# Minibinder variants against NusB

The binder covers a mostly helical surface of NusB, a transcription antitermination protein from Bacteriovoracaceae. A hydrophobic patch of isoleucine, methionine and phenylalanine lies along one target helix, flanked by polar and charged side chains and by an acidic loop.

Target sequence: MKVTNVTSNTNTTKRTIGREYAFKFIYKHLLNDFSTEKSEIINDSKALNDALNLFDDSYHEEDSEHPDNKIDIHTKMFAKELILGSLRQEPTNSKLIEKYLTNNNLQKVDRMNLAVLLLGSYEILSDKDTPAGVFINEYVNIAKKYCPNDSHGFINSVLDKIAKDHR

Starting binder, 72 residues: MSVKEKVEEVLKEVAKALKEEKLEISEEDMEWVIKEYFGDDEEVYKEALKELEENPEEFIEELKYLKKLNKQ

A model of the two together, with the target as the first chain:
Amino acid sequence: MKVTNVTSNTNTTKRTIGREYAFKFIYKHLLNDFSTEKSEIINDSKALNDALNLFDDSYHEEDSEHPDNKIDIHTKMFAKELILGSLRQEPTNSKLIEKYLTNNNLQKVDRMNLAVLLLGSYEILSDKDTPAGVFINEYVNIAKKYCPNDSHGFINSVLDKIAKDHR
Amino acid sequence: MSVKEKVEEVLKEVAKALKEEKLEISEEDMEWVIKEYFGDDEEVYKEALKELEENPEEFIEELKYLKKLNKQ
């Protein structure tokens, strides 16, 4: 059934779109050895904006779910916060995630799964007033859409343990 | 009104709204908003002013939420 009267840009819809945008950016960073640019991005808003502008060109061309080629200011601001927060906390949150892996080795985690885990850990630990299940469900849905089959169960397990032990 | 004056108006309206929400407002918090979300891009300020004119409560609630995430 086509959705013909969709009210665009509700805060809930903007949050889901912002999480997907942040996920794709972080995933690109992890795959493309973005580590030298990470320090610039987290310390200089111009560097972040330049990286996002370059990313936006490829994001709009590849994302048929958002055909109007623009992310509104609410979605962009939220996505920027997720990107900055997850990257700034990455050293700490990577160690935390690694603690809950069965093999205790972050280097063996699929890069898409790692991007989801870093973002999910950031939001869960940063907003303790919202029930953790809200965030877990959002990131499980991203994993279902983008990550290998059965990864969403692994994502759910790790994020649930982080929420139970550290909130 | 010039684009530069609109940029300054957005900064004033954000500062005013943060104070009116009874949040503790500091120069550091103001710099954080400027650095993280607005930078030097005049188009971002035009878009922000439009949102403040059309949906001020939603825009301020978004800023409050993002500040909450950042302060963790």

At the start, binder Tyr37 on helix 2 and Phe59, Leu63 and Leu66 on helix 4 gather around target Met77. Binder helix 3 lies against target Ile73 and His74, and the end of helix 4 reaches target Asp127 and Asp129. Each step is compared with the baseline, the best design up to that point. All structures and outcomes here are computed predictions, untested by experiment.

## Step 1: Gly39 to Ser

Changing binder loop residue Gly39 to Ser is predicted to weaken binding. The glycine only grazes target Ser45. Serine adds a hydroxyl and restricts the backbone, but the model cannot place this variant reliably, so contacts offer no explanation.

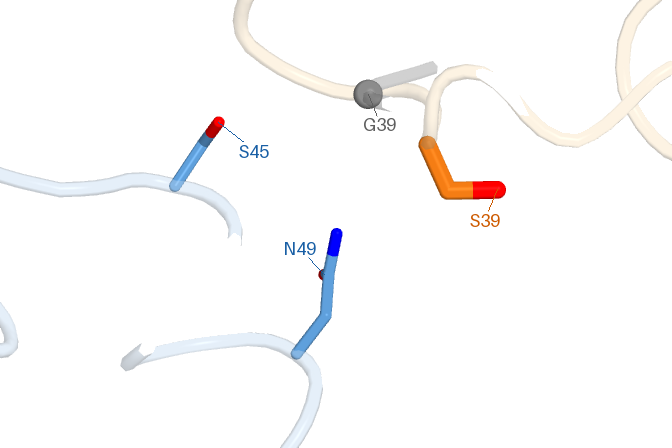
Gly39 to Ser near target Ser45 and Asn49, with the old side chain in gray, the new one in orange and target residues in blue. Each close-up shows one of several predicted models, with close polar atoms joined by dashes; the description keeps to bonds found in a majority of the models.

## Step 2: Gly39 to Ser, Glu57 to Lys, Lys67 to Ile

Combining Gly39 to Ser with Glu57 to Lys and Lys67 to Ile, both on helix 4, gives a poorer predicted binder. Neither helix position has a lasting target contact in the baseline, and the variant's placement is uncertain. The starting design remains the baseline.

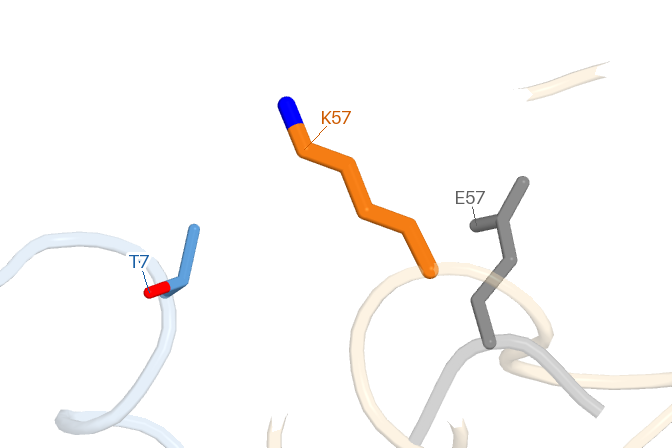
Glu57 to Lys, shown with target Thr7.

## Step 3: Val10 to Lys, Gly39 to Ser, Lys67 to Ile

With Val10 to Lys on helix 1, Gly39 to Ser and Lys67 to Ile, the design is a far better predicted binder. Ser39 now hydrogen bonds to the backbone of target Ser45 and rests against target Ser45 and Asn49. Nearby, binder Asp41 gains hydrogen bonds to target Asn49 and Asn53, whose amides suit a carboxylate, while binder Glu51 loses its packing against target His74.

Lys10 and Ile67 make no stable target contact. Since Ser39 alone was unfavorable, the gain may depend on indirect help from these positions, and no single mutation can be credited. All three enter the baseline.

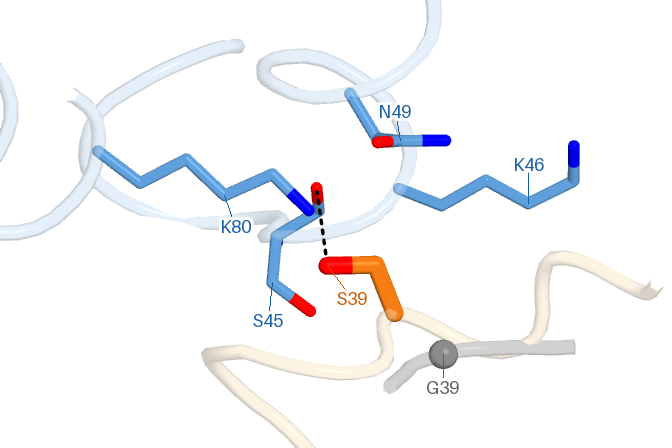
Gly39 to Ser among target Ser45, Lys46, Asn49 and Lys80.

## Step 4: Tyr37 to Phe, Tyr65 to Met, Leu69 to Tyr

Together, Tyr37 to Phe, Tyr65 to Met and Leu69 to Tyr are predicted to be very damaging. In the baseline, Tyr37 hydrogen bonds to target Glu81. On helix 4, Tyr65 hydrogen bonds to target Asp127, and Leu69 fits against target Glu81, Ser126 and Asp127. No reliable complex emerges for the variant. Losing the hydroxyls that serve the target's carboxylates could be responsible, as could the larger ring at position 69.

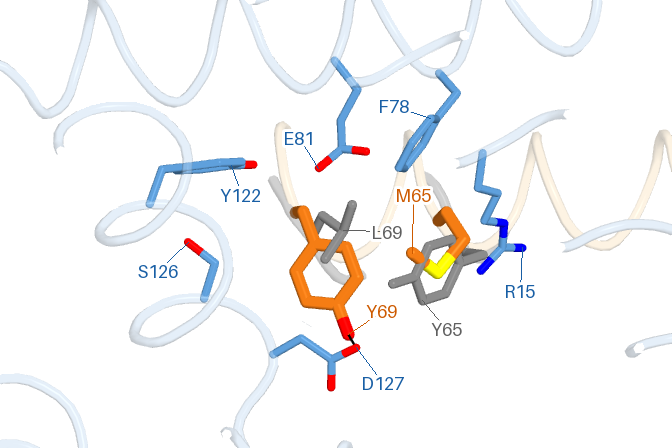
Leu69 to Tyr and Tyr65 to Met, with target Arg15, Phe78, Glu81, Tyr122, Ser126 and Asp127.

## Step 5: Ser26 to Ile, Glu51 to Lys, Asn70 to Ala

Ser26 to Ile in a loop, Glu51 to Lys on helix 3 and Asn70 to Ala on helix 4 make the design much less likely to bind, by the model. In the baseline, Glu51 touches target Ile73 and hydrogen bonds to target His74, while Asn70 has a backbone hydrogen bond with target Glu81. The variant docks differently, with Lys51 and Ala70 holding no steady contact and Ile26 just brushing target Ser45.

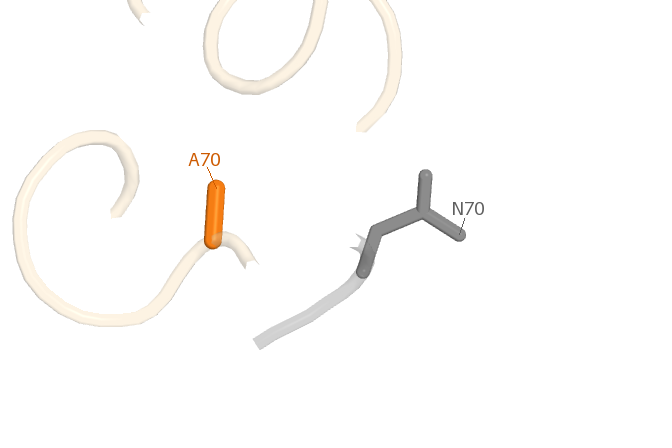
Asn70 to Ala, with the old binder laid onto the new pose and no target residue close enough to draw.

## Step 6: Glu8 to Lys

Glu8 to Lys on helix 1 is predicted to be tolerated, leaving binding about the same. Neither side chain engages the target, which fits the neutral result, although binder Glu51 regains packing against target His74. The mutation is not kept.

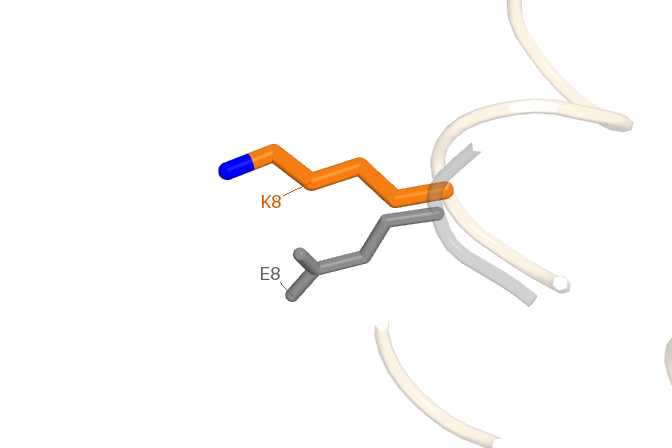
Glu8 to Lys, with no target residue near enough to show.

## Step 7: Glu51 to Arg

On its own, Glu51 to Arg is predicted to weaken binding greatly. Glutamate can accept a hydrogen bond from target His74, whereas arginine is a longer, positively charged donor. The model finds no dependable placement for the variant, which suggests that this pairing helps position the binder.

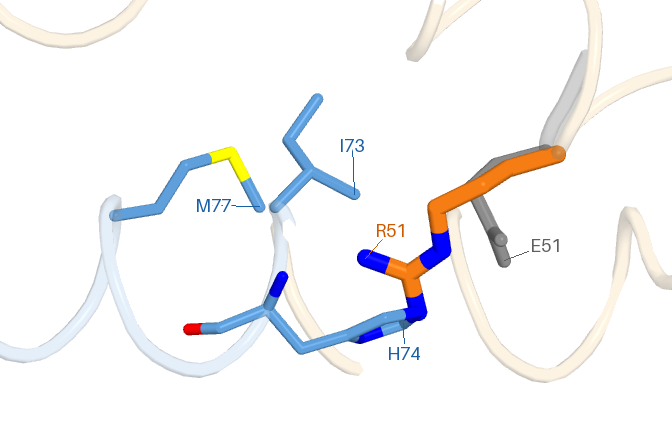
Glu51 to Arg, laid onto the baseline pose beside target Ile73, His74 and Met77.

## Step 8: Ser39 to Gly, Glu51 to Arg, Asn70 to Ala

A far poorer predicted binder results from Ser39 to Gly, Glu51 to Arg and Asn70 to Ala. The set removes the side chains that hydrogen bond to target Ser45 and His74, and the binding mode is unresolved. Arg51 was harmful alone and could be enough to explain the loss.

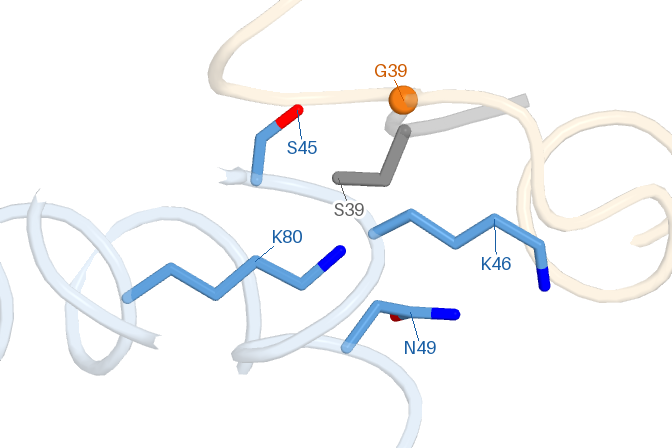
Ser39 to Gly, laid onto the baseline pose near target Ser45, Lys46, Asn49 and Lys80.

## Step 9: Glu51 to Lys, Ile67 to Met, Asn70 to Ala

The combination of Glu51 to Lys, Ile67 to Met and Asn70 to Ala is predicted to be severely damaging. Ile67 has no regular target contact to lose, but a positive side chain again replaces the acid that pairs with target His74. That is a plausible cause, though the variant has no trustworthy pose to inspect.

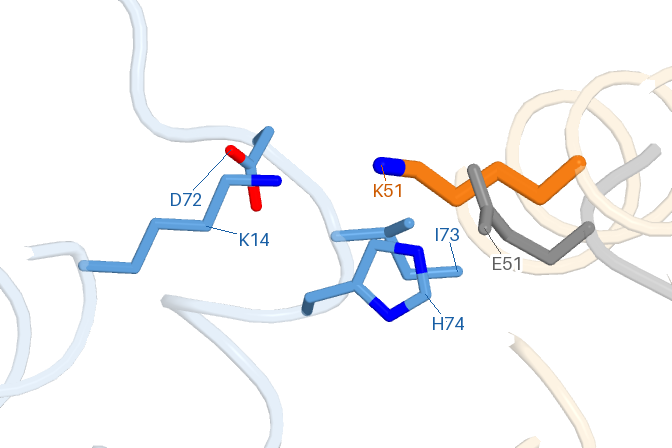
Glu51 to Lys, with target Lys14, Asp72, Ile73 and His74.

## Step 10: Ser39 to Lys

By the model, Ser39 to Lys leaves the design far less likely to bind. Serine sits against target Ser45 and Asn49, within hydrogen bonding reach of the target backbone. Lysine may be too long for that spot, and target Lys46 and Lys80 could repel it. The variant is not docked with any confidence.

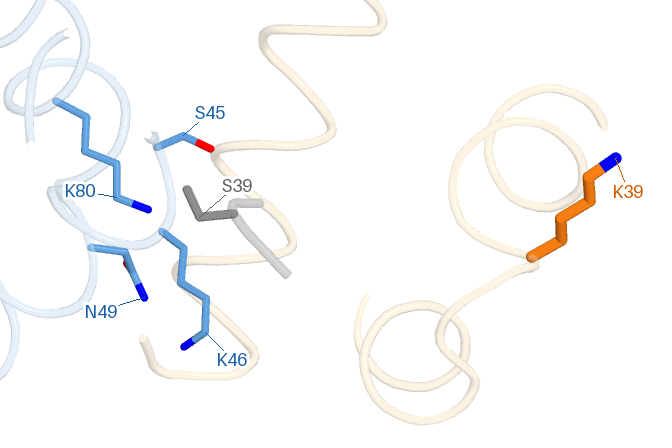
Ser39 to Lys, laid onto the baseline pose among target Ser45, Lys46, Asn49 and Lys80.

## Step 11: Lys35 to Glu

Reversing a charge on helix 2, Lys35 to Glu is predicted to weaken binding. The residue keeps its backbone hydrogen bond with target Ser45, and binder Glu51 gains packing against target His74. However, binder Asp41 loses its packing against target Asn49 and its hydrogen bond to target Asn53, so the cost may lie in a looser neighboring loop.

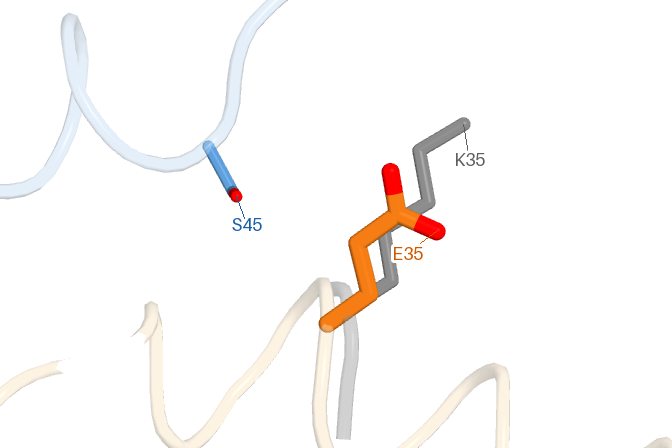
Lys35 to Glu beside target Ser45.

## Step 12: Asn70 to Ala

Asn70 to Ala by itself yields a better predicted binder and joins the baseline. The backbone hydrogen bond with target Glu81 gives way to light contact with target Glu81 and Tyr122, which does not explain the gain. Alanine's preference for helices may steady the end of helix 4. The losses in steps 5, 8 and 9 therefore probably arise from the accompanying mutations, which always include a replacement of Glu51.

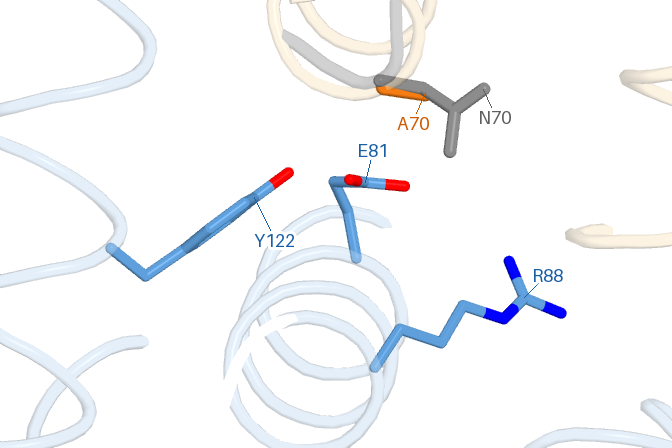
Asn70 to Ala, with target Glu81, Arg88 and Tyr122.

## Step 13: Leu23 to Ile

The loop mutation Leu23 to Ile is predicted to be advantageous and is carried forward. Neither residue has a persistent target contact. Elsewhere, binder Glu62 trades its salt bridge with target Arg15 for a hydrogen bond and packing with target His74, giving the histidine another acidic partner. Isoleucine branches closer to the backbone and may subtly alter how the binder's helices sit.

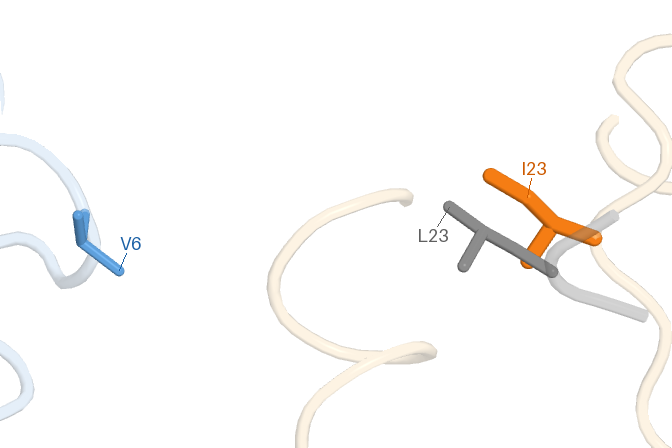
Leu23 to Ile, shown with target Val6.

## Step 14: Glu51 to Phe

Mutating Glu51 to Phe gives a much poorer predicted binder. The ring still lies against target His74 but cannot replace the hydrogen bond. Binder Ser39 also loses a hydrogen bond to target Lys80, and binder Asp41 releases target Asn49. New contacts from binder Tyr37 to target Lys80, and from binder Tyr65 to target Phe78 and Glu123, do not compensate. Packing alone appears insufficient at position 51.

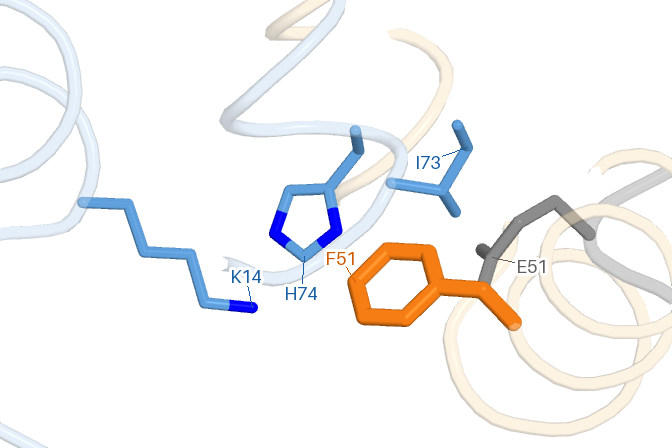
Glu51 to Phe near target Lys14, Ile73 and His74.

## Step 15: Glu36 to Gly, Glu51 to Tyr, Leu66 to Ala

Glu36 to Gly on helix 2, Glu51 to Tyr and Leu66 to Ala are together predicted to weaken binding sharply. They remove, respectively, the salt bridge partner of target Arg88, an acid facing target His74, and hydrophobic bulk covering target Met77 and Phe78. Any of these could matter, and the model settles on no clear pose.

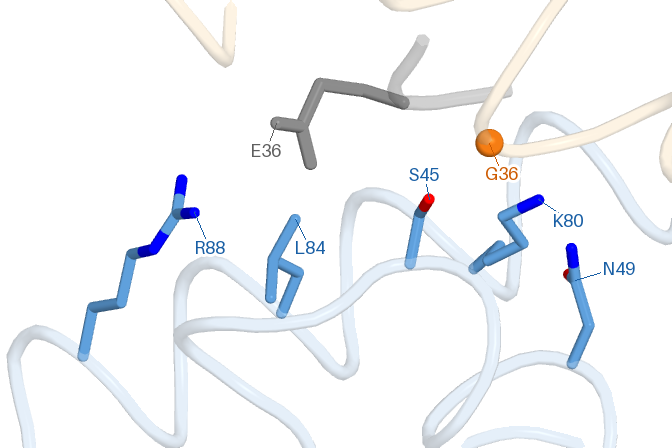
Glu36 to Gly, with target Ser45, Asn49, Lys80, Leu84 and Arg88.

## Step 16: Glu8 to Lys, Lys22 to Ser, Glu51 to Lys

A variant carrying Glu8 to Lys, Lys22 to Ser and Glu51 to Lys is much less likely to bind, by the model. Its placement is unreliable. Glu8 and loop residue Lys22 lack steady target contacts, and Lys8 was tolerated earlier, so suspicion falls on the loss of Glu51's bond to target His74.

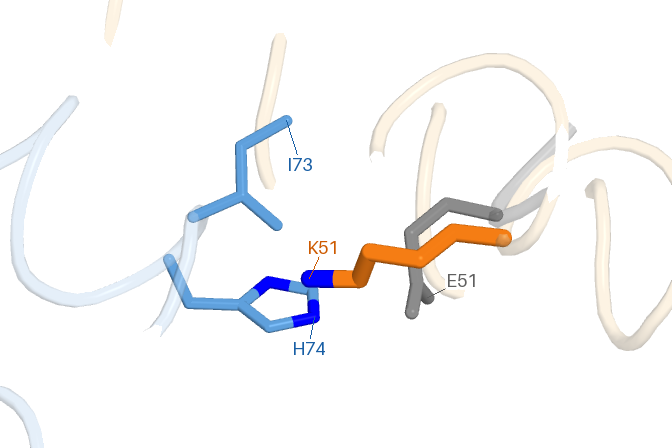
Glu51 to Lys, laid onto the baseline pose beside target Ile73 and His74.

## Step 17: Glu47 to Ile

On helix 3, Glu47 to Ile is predicted to be highly damaging. Both side chains rest against target Ile73, so the local contact does not account for the result. Binder Glu36, Leu69 and Ala70 gain contacts with target Lys80, Phe78 and Glu81, respectively. Binder Asp41, however, loses its hold on target Asn49 and Asn53, which may outweigh those gains.

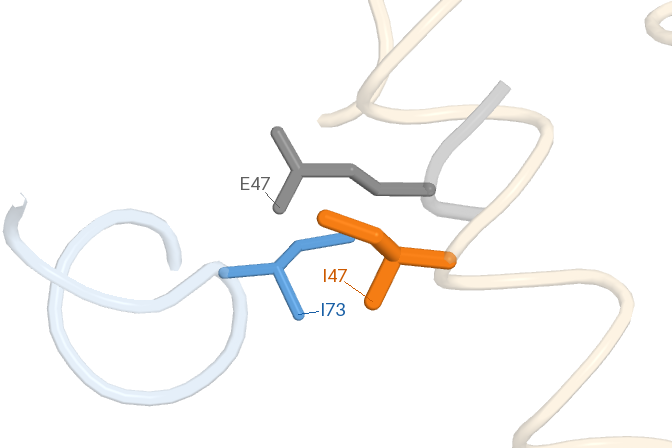
Glu47 to Ile beside target Ile73.

## Step 18: Glu36 to Asp, Ala48 to Gln, Lys68 to Asn

With Glu36 to Asp, Ala48 to Gln and Lys68 to Asn, the design is a far poorer predicted binder. In the baseline, Glu36 forms a salt bridge with target Arg88, Lys68 on helix 4 forms one with target Asp129, and Ala48 skims target Ile73. Aspartate has less reach, asparagine has no charge, and glutamine may crowd the interface. Their effects cannot be separated, and no convincing complex is predicted.

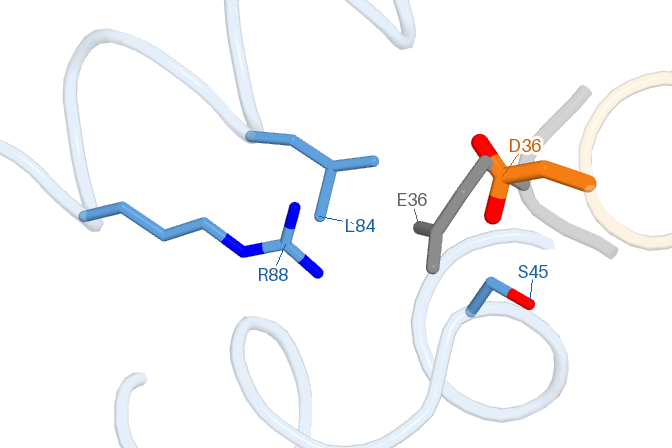
Glu36 to Asp, laid onto the baseline pose with target Ser45, Leu84 and Arg88.

## The best design

The step 13 design ranks highest and is a far better predicted binder than the start, with a confidently modelled interface. It carries Val10 to Lys, Leu23 to Ile, Gly39 to Ser, Lys67 to Ile and Asn70 to Ala.

Final sequence: MSVKEKVEEKLKEVAKALKEEKIEISEEDMEWVIKEYFSDDEEVYKEALKELEENPEEFIEELKYLIKLAKQ

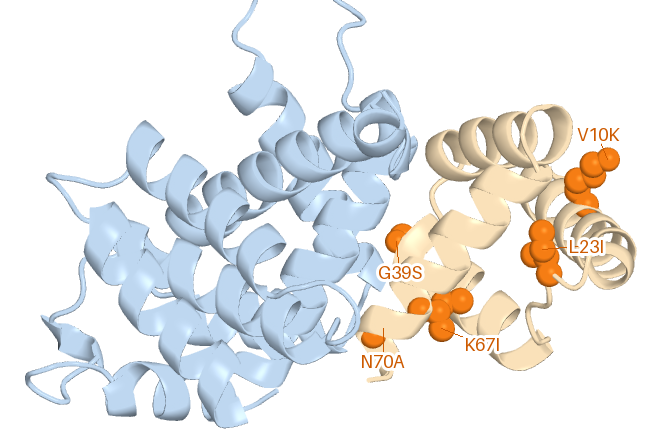
The whole final complex, with the target in pale blue, the binder in pale orange and side chains that differ from the start as orange spheres.

## What this target wants from a binder

The predictions favor a hydrophobic center surrounded by well matched polar contacts. Binder Tyr37, Phe38, Phe59, Leu63 and Leu66 cover target Met77, with Phe59 also reaching target Ile73 and Leu66 reaching target Phe78. The clearest preference is for glutamate at binder position 51, which joins binder Glu62 in hydrogen bonding to target His74. Every variant with a basic or aromatic residue at 51 fares much worse.

In the binder loop, the model favors a small, polar Ser39, in the company of Lys10 and Ile67, and an Asp41 that reaches target Asn49 and Asn53. It also prefers binder Ile23 and Ala70, probably for indirect reasons. The best design keeps Glu36 and Lys68 for salt bridges to target Arg88 and Asp129, Tyr37 and Tyr65 for hydrogen bonds to target Glu81 and Asp127, and Leu69 for packing, although these positions were changed only in groups.

The predictions argue against lysine at binder position 39, glutamate at 35 and isoleucine at 47. The last two keep their local contact while Asp41 loses some of its own, so a mutation is best judged across the whole interface.